The binder covers a patch on a GGDEF domain-containing protein from Nitrobacteraceae where an acidic helix end runs into a loop bearing two prolines, close to the final residues of the chain. The surface offers carboxylates, small nonpolar side chains and exposed backbone.

Target sequence: MNDLHTWLSQQHHGLRTFRTFQQKLETLGRDDPAQRGLCRLLSGLVGSYVEAFDEAPLPVEVADGAYHRLLTLVASIDLNADADRRIADINRVAESRLWQ

The starting binder, a nanobody of 124 residues: QVQLVESGGGLVQAGGSLRLSCAASGFTVSKYPMAWFRRAPGKEREFVAAILRKRDFPYYTDSVKGRFTISRDHAKNTVSLQMNSLRPEDTAVYYCARIEKRRYGDTYELIYYWGQGTRVTVSA

Predicted starting complex, target first:
Amino acid sequence: MNDLHTWLSQQHHGLRTFRTFQQKLETLGRDDPAQRGLCRLLSGLVGSYVEAFDEAPLPVEVADGAYHRLLTLVASIDLNADADRRIADINRVAESRLWQ
Amino acid sequence: QVQLVESGGGLVQAGGSLRLSCAASGFTVSKYPMAWFRRAPGKEREFVAAILRKRDFPYYTDSVKGRFTISRDHAKNTVSLQMNSLRPEDTAVYYCARIEKRRYGDTYELIYYWGQGTRVTVSA
């Protein structure tokens, strides 16, 4: 997750960044069982955003907002956390939206 | 035959309101993302508002947020744009659009089906 945050922080805010982030989440979840559940949940969140705007206009303001929300969410996740923190991170992701 | 007919434009003083309507025929509005764009004199067409197919989720350009509301009426097969607190800079021809994703090999593009437009003039 830290490598994903660093990569994400260096990207443009377009829809392609979100698609690539999903691919990276799939790889991380496949390679690390401890993070698999969280990766799947994040991929679902990002996937719903990509699906919504893949067929609709994406104004810069919406793209910038979604990018910063995702970046903030990913930064808040503690990959070395115990089970209680892991549950809190999962619930935070489950309650998140990338666009408004 | 896909057709979009806009109505409800006119002349209004700043601070006033107008409600634009877009009547669709040849397709069901609930099956596609629908949008409003506008073209001010001497400028390119710009995005105003859209309503996503999923959950009728609306979104707007920043300059109209809080003043404009896009909605969809499934029974009448129409899309509307309620425009409140109008400003002279909102003066434009407003276009209704149906948006369709079309795939070309490894890529895709958005295809827009446009109406003829309705003129909105906001006087100071």
């Amino acid at each position: 997750m830290n490598d994903l945050h660093t990569w994400l922080s260096q990207q443009h805010h377009g829809l392609r960044t979100f698609r690539t982030f999903q691919q990276k989440l799939e790889t991380l979840g496949r390679d690390d069982p401890a993070q698999r559940g969280l990766c799947r949940l994040l991929s679902g969140l990002v996937g719903s955003y990509v699906e919504a705007f893949d067929e609709a206009p994406l104004p810069v303001e919406v793209a910038d907002g979604a990018y910063h929300r995702l970046l903030t969410l990913v930064a808040s996740i503690d990959l070395n956390a115990d089970a209680d923190r892991r549950i809190a991170d999962i619930n935070r992701v489950a309650e998140s939206r990338l666009w408004q | 035959q896909v057709q979009l007919v806009e109505s409800g434009g006119g002349l209004v003083q700043a601070g006033g309101s107008l409600r634009l309507s877009c009547a669709a025929s040849g397709f069901t509005v609930s099956k596609y993302p629908m949008a409003w764009f506008r073209r001010a004199p001497g400028k390119e067409r710009e995005f105003v508002a859209a309503i996503l197919r999923k959950r009728d989720f609306p979104y707007y350009t920043d300059s109209v947020k809080g003043r404009f509301t896009i909605s969809r009426d499934h029974a009448k097969n129409t899309v509307s744009l309620q425009m409140n607190s109008l400003r002279p800079e909102d003066t434009a021809v407003y276009y209704c659009a149906r948006i369709e994703k079309r795939r070309y090999g490894d890529t895709y593009e958005l295809i827009y089906y446009w109406g003829q437009g309705t003129r909105v003039t906001v006087s100071a």

All structures and binding outcomes here are computed, and none has been tested by experiment. Residues are numbered sequentially along each chain, without an antibody numbering scheme. At the start, all three binding loops (CDR1, CDR2 and CDR3) and part of the framework meet the target.

## Round 1: Leu52 and Ile99

With Leu52 to Thr and Ile99 to Val in place, the binder is predicted to outbind the starting design. In CDR2, leucine only grazes the target, whereas threonine rests against target Ala52. In CDR3, valine keeps isoleucine's contact with target Pro57. Binder Pro33, Arg53 and Tyr59 also gain packing, so the smaller side chains may let the surfaces settle closer. Neither replacement can be credited alone, and both are carried forward.

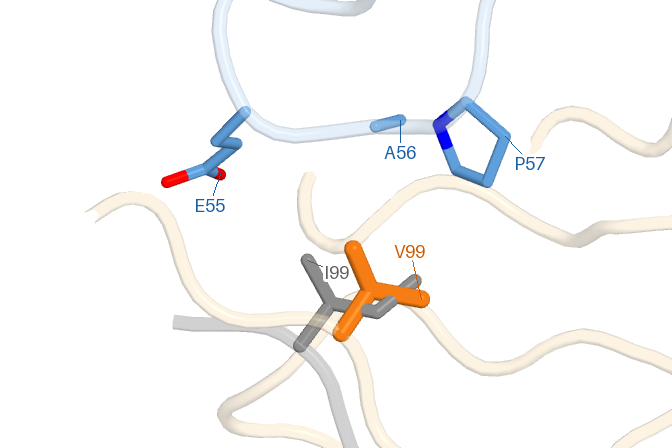
Ile99 to Val, with the old side chain in gray, the new one in orange, and target Glu55, Ala56 and Pro57 in blue. Here and below, any dashes link polar atoms that lie close in one sampled model; the discussion ignores those that don't recur across predictions.

## Round 2: Pro58

Replacing Pro58 with Gln stabilizes the modelled complex. Proline makes no lasting target contact from this CDR2 position, while glutamine forms a backbone hydrogen bond to target Trp99. Removing proline's ring frees the main chain, which may be what permits the bond. Gln58 joins the best design so far.

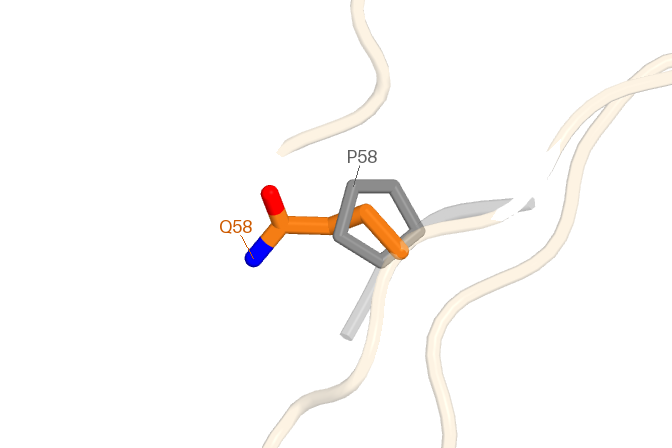
Pro58 to Gln, with no target residue near enough to draw.

## Round 3: Leu110

As a result of Leu110 to Tyr, predicted affinity falls sharply. This CDR3 leucine lies against target Glu55 and Ala56, and with tyrosine no reliable binding arrangement emerges. The long, rigid phenol may be too large for the space beside the target loop. Leucine stays.

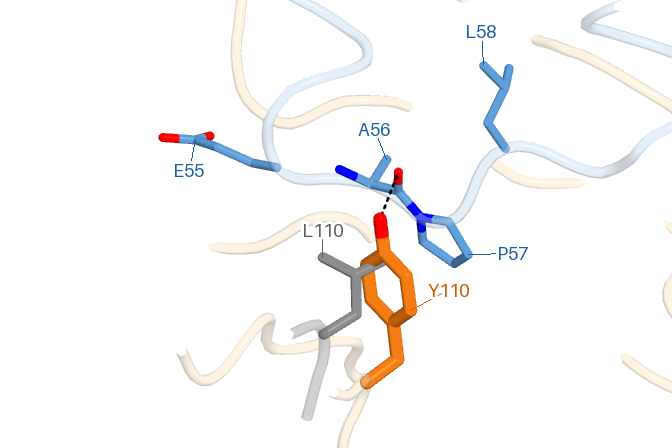
Leu110 to Tyr beside target Glu55, Ala56, Pro57 and Leu58.

## Round 4: Lys31

For Lys31 to Arg, computed binding stays about level with the best design so far. Neither side chain keeps a contact with the target from this CDR1 position, so exchanging one positive group for another plausibly matters little. Lysine is retained.

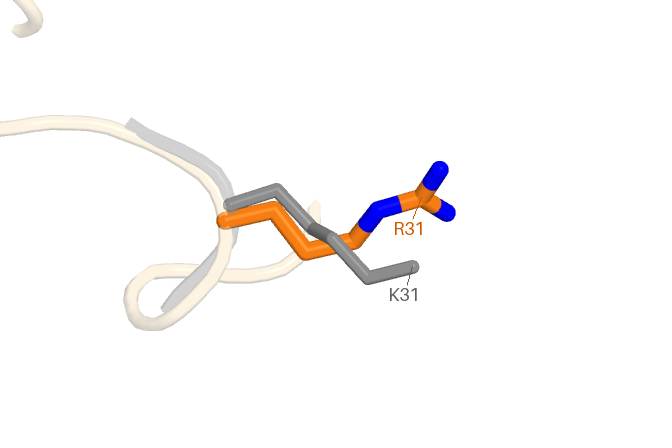
Lys31 to Arg, with no target residue within drawing range.

## Round 5: Arg53

Following Arg53 to Leu, the target is expected to be bound less well. The CDR2 arginine lies along target Glu55 and forms a salt bridge with it, while leucine scarcely reaches that residue and cannot pair with its charge. New packing between binder Arg55 and target Ala52 apparently fails to compensate, and Arg53 stays.

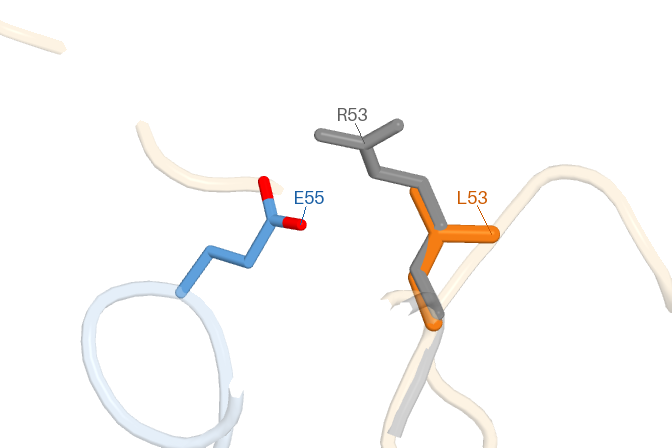
Arg53 to Leu beside target Glu55.

## Round 6: Tyr59 and Lys101

The variant combining Tyr59 to Asp and Lys101 to Glu shows a large loss in predicted affinity. In CDR2, Tyr59 touches target Phe53, Pro57 and Val62 and hydrogen-bonds to the Pro57 backbone. In CDR3, Lys101 forms a salt bridge with target Asp54. The variant cannot be placed with confidence. Adding carboxylates near an acidic surface probably causes repulsion, though the two effects cannot be separated. Neither replacement is kept.

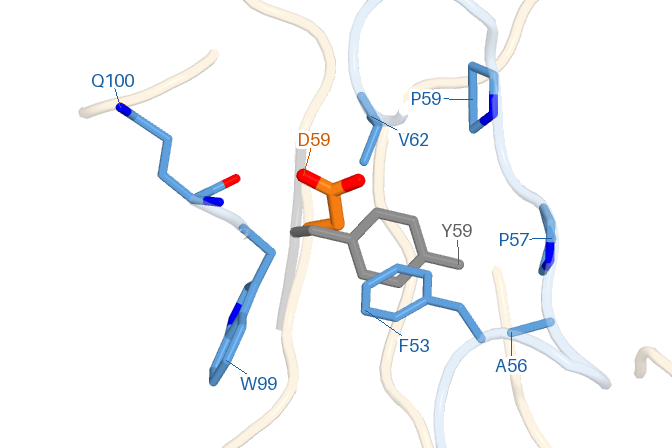
Tyr59 to Asp, laid onto the earlier design's pose, near target Phe53, Pro57, Pro59 and Val62.

## Round 7: Pro33 and Lys54

With Pro33 to Phe and Lys54 to Tyr, the binder is predicted to fall far short of the best design so far. Pro33 in CDR1 fits against target Glu55 and Ala56, and Lys54 in CDR2 forms a salt bridge with target Glu51. No dependable complex emerges with the two aromatic residues. Crowding, the missing charge or both could be responsible, and both replacements are dropped.

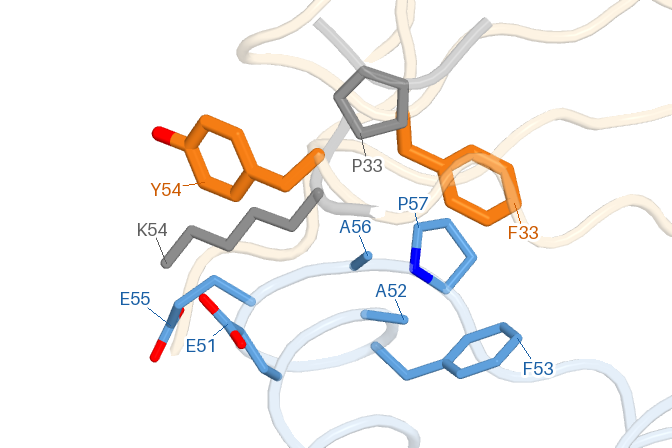
Pro33 to Phe and Lys54 to Tyr near target Glu51, Ala52, Glu55 and Ala56.

## Round 8: Arg55 and Tyr59

Changing Arg55 to Trp and Tyr59 to Phe greatly destabilizes the modelled complex, leaving its geometry uncertain. Arg55 in CDR2 touches target Ser48 and pairs with target Glu51, and tryptophan trades its charge for a broad ring. Phenylalanine lacks the hydroxyl with which tyrosine can bond to the target Pro57 backbone. Either change might explain the loss, and neither is kept.

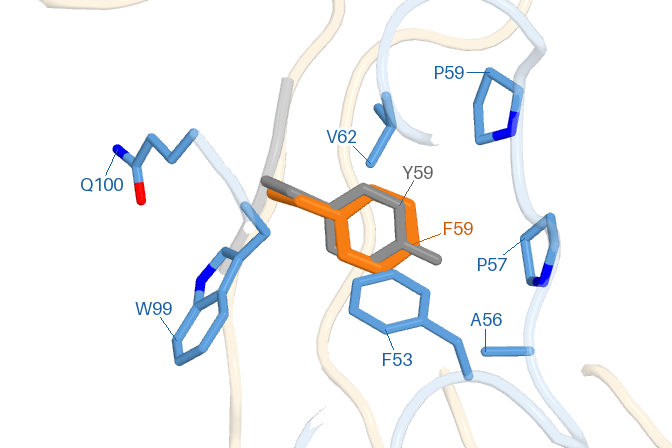
Tyr59 to Phe among target Phe53, Pro57, Pro59 and Val62.

## Round 9: Thr52

As a result of Thr52 to Met, computed affinity drops steeply. Threonine sits against target Ala52, whereas methionine yields no trustworthy placement of the binder. Together with the earlier move away from leucine, this suggests a site with room for only a short side chain. Thr52 remains.

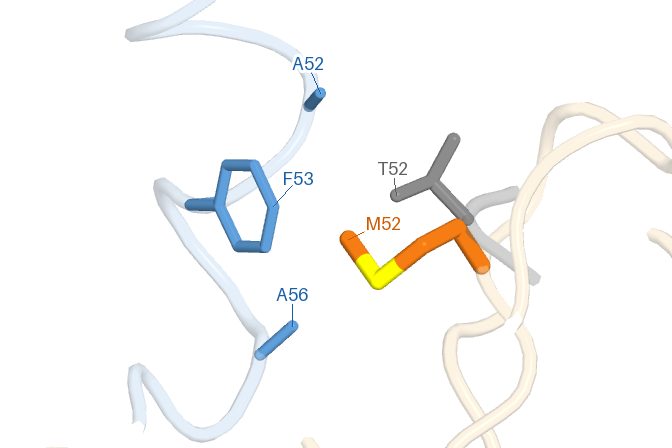
Thr52 to Met beside target Ala52, Phe53 and Ala56.

## Round 10: Pro33

For Pro33 to Glu, predicted binding deteriorates severely, and no convincing complex is found. Proline's compact, uncharged ring lies on target Glu55 and Ala56, where glutamate would probably bring both excess length and charge repulsion. Proline is retained.

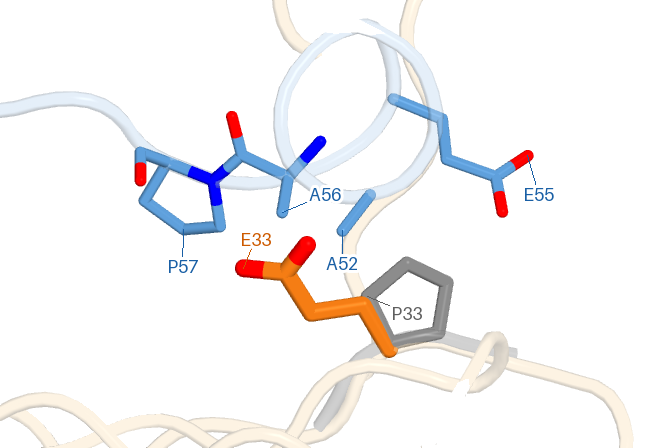
Pro33 to Glu, laid onto the earlier design's pose, near target Glu55, Ala56 and Pro57.

## Round 11: Lys54

Following Lys54 to Asn, the target is expected to be bound far more weakly. Lysine's packing and salt bridge with target Glu51 give way to glancing contacts, and binder Lys65 loses touch with target Gln100. Short, neutral asparagine appears to lack both the reach and the charge this site needs. Lys54 stays.

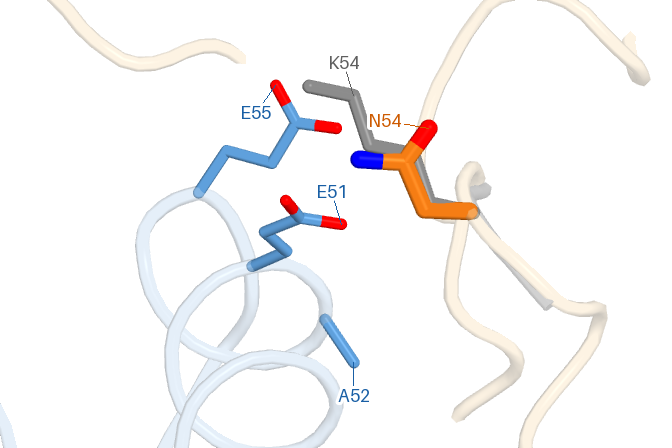
Lys54 to Asn beside target Glu51, Ala52 and Glu55.

## Round 12: Lys101

The Lys101 to Asn variant suffers a large loss in computed affinity and has no well-defined bound position. Lysine lies across target Asp54 and Glu55 and pairs with the former. These contacts seem to outweigh its proximity to the like charge of target Arg19, and lysine is kept.

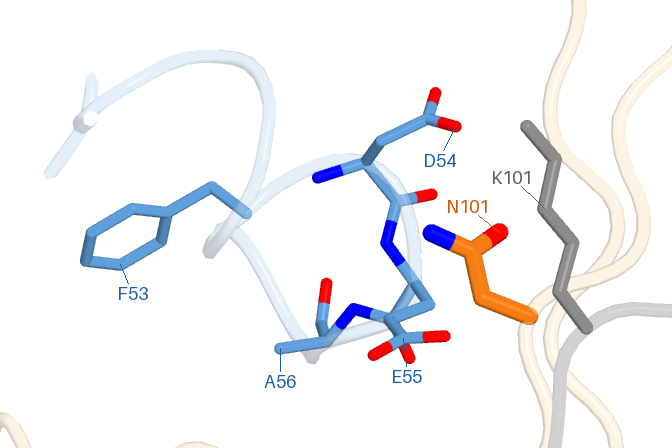
Lys101 to Asn, laid onto the earlier design's pose, near target Asp54 and Glu55.

## Round 13: Leu110

With Leu110 to Phe in place, the binder is predicted to underperform the best design so far by a wide margin. The ring keeps leucine's contacts and adds target Pro57, but binder Phe47 and Tyr59 lose their packing on that proline, as does Arg53 on target Glu55. Although other contacts form, the added bulk seems to unseat these neighbours. Leucine stays.

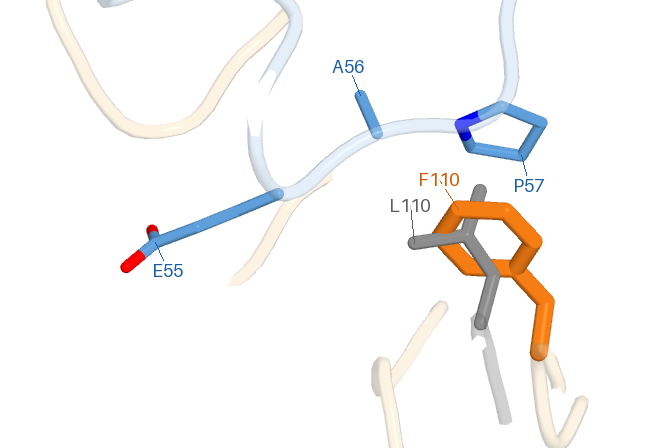
Leu110 to Phe beside target Glu55, Ala56 and Pro57.

## Round 14: Leu110

Changing Leu110 to Ile strongly destabilizes the modelled complex, and the binder can no longer be placed reliably. The isomers share size and nonpolar character, but isoleucine branches nearer the backbone. The fit against target Glu55 and Ala56 therefore appears to depend on shape, and leucine is again retained.

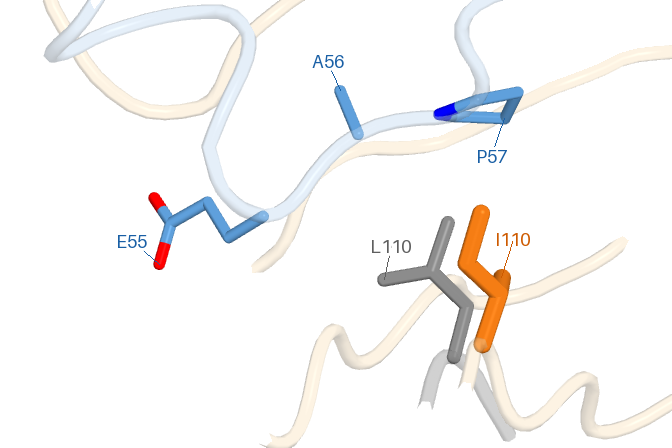
Leu110 to Ile, laid onto the earlier design's pose, beside target Glu55, Ala56 and Pro57.

## Round 15: Lys101

As a result of Lys101 to Pro, predicted affinity decreases greatly. Proline still touches target Glu55 but gives up the salt bridge to target Asp54. Binder Arg103 takes over from Arg53 in pairing with Glu55, and binder Tyr108 gains hydrogen bonds. This rearranged network seems a poor substitute for the two original ion pairs, and Lys101 remains.

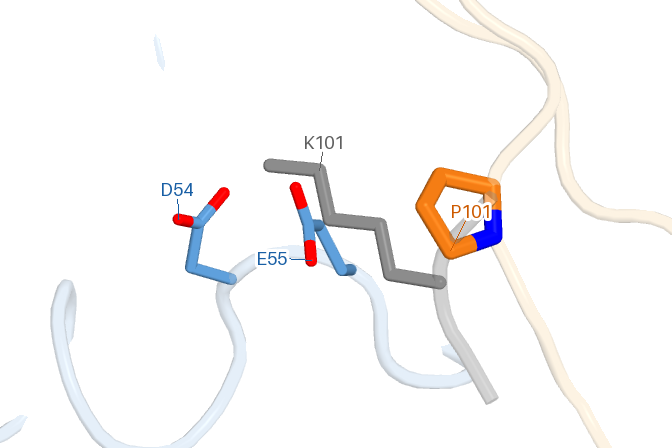
Lys101 to Pro beside target Asp54 and Glu55.

## Round 16: Gln58

For Gln58 to Thr, computed binding deteriorates. The backbone hydrogen bond to target Trp99 fades to a faint touch, and binder Lys65 loses its contact with target Gln100. Simply avoiding proline is thus insufficient, perhaps because threonine's branching favors a different backbone shape. Glutamine stays.

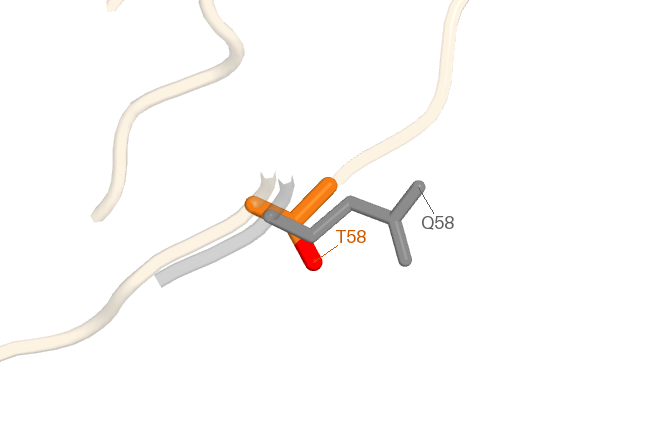
Gln58 to Thr, with no target residue close enough to show.

## Round 17: Arg55

Following Arg55 to Phe, the target is expected to be bound better than by the best design so far. Phenylalanine keeps the contact with target Ser48 but forfeits the salt bridge to target Glu51. Binder Lys54 also pairs with that glutamate, which may make arginine's charge dispensable, though the contacts do not explain the gain itself. Phe55 is carried forward.

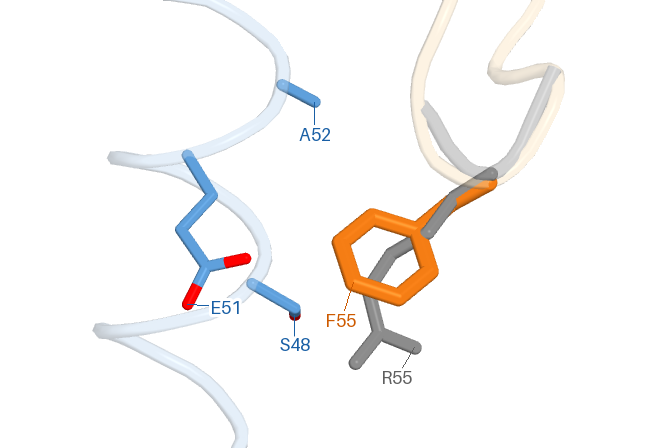
Arg55 to Phe beside target Ser48, Glu51 and Ala52.

## Round 18: Tyr59

The Tyr59 to Val variant shows a large loss in predicted affinity. Valine touches target Phe53, Pro59 and Val62, but loses both the packing and the hydrogen bond with target Pro57. The backbone bond between binder Tyr60 and target Gln100 also disappears. Fresh nonpolar contacts elsewhere apparently cannot replace tyrosine's reach and hydroxyl, and Tyr59 stays.

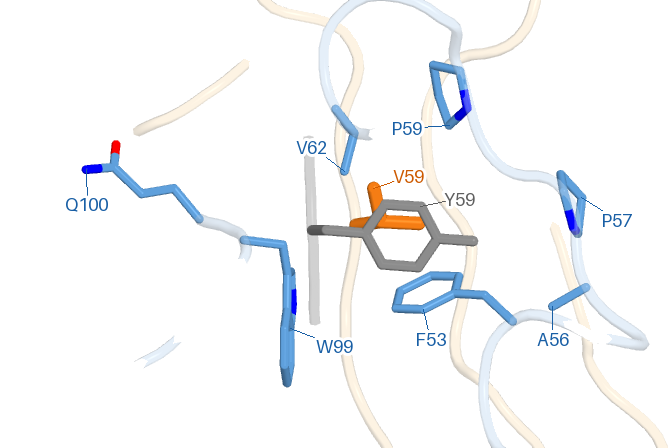
Tyr59 to Val among target Phe53, Pro57, Pro59 and Val62.

## Round 19: Phe55

With Phe55 to Ser in place, the binder is predicted to bind far more weakly, with no settled position on the target. Serine is probably too small to cover target Ser48 as phenylalanine or arginine does. Phenylalanine is kept.

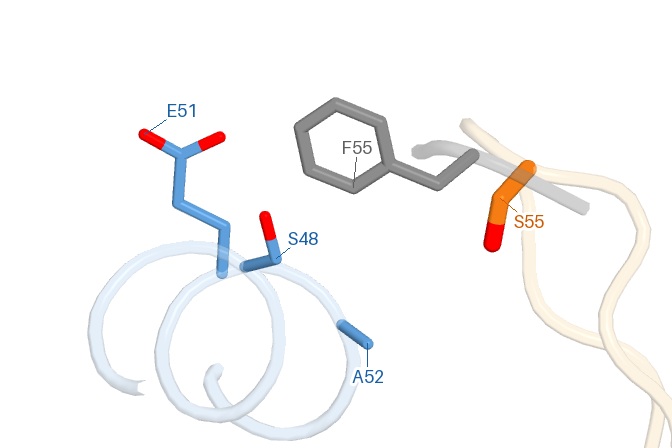
Phe55 to Ser beside target Ser48, Glu51 and Ala52.

## What the target wants

The best design overall comes from round 17 and carries Leu52 to Thr, Arg55 to Phe, Pro58 to Gln and Ile99 to Val. Its interface is modelled with confidence, and its predicted binding is far better than that of the start.

Final sequence: QVQLVESGGGLVQAGGSLRLSCAASGFTVSKYPMAWFRRAPGKEREFVAAITRKFDFQYYTDSVKGRFTISRDHAKNTVSLQMNSLRPEDTAVYYCARVEKRRYGDTYELIYYWGQGTRVTVSA

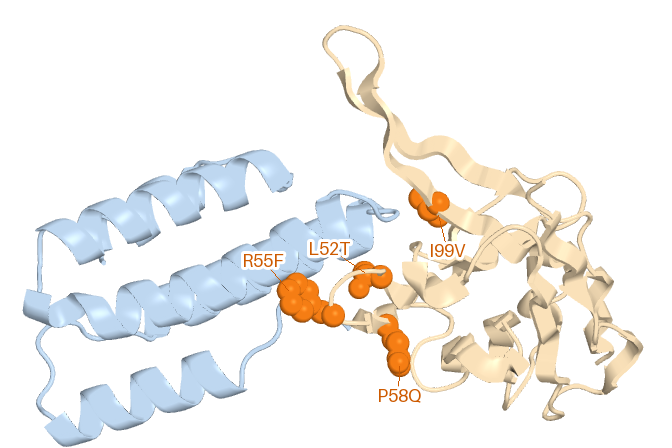
The final complex, with the target in pale blue, the binder in pale orange and the side chains that differ from the start as orange spheres.

The predictions favor long, positive side chains facing the target's acidic stretch: binder Lys54 for target Glu51, Lys101 for Asp54, and Arg53 for Glu55. Around the target's Pro57 loop they favor closely fitted binder residues, namely Pro33, Leu110 and Tyr59, the last supplying both a ring and a hydrogen bond. Binder Phe47, Val99 and Tyr112 complete the packing on that proline, although their separate contributions are untested.

Elsewhere in CDR2, the preference is for a short threonine at 52, a phenylalanine at 55 against the target helix, and a glutamine at 58 near the end of the target chain. The predictions argue against neutralizing any of the three ion pairs, bringing acids toward the acidic stretch, lengthening the side chains at binder positions 33 or 52, shrinking those at 55 or 59 to small ones, or altering the size or branching of Leu110.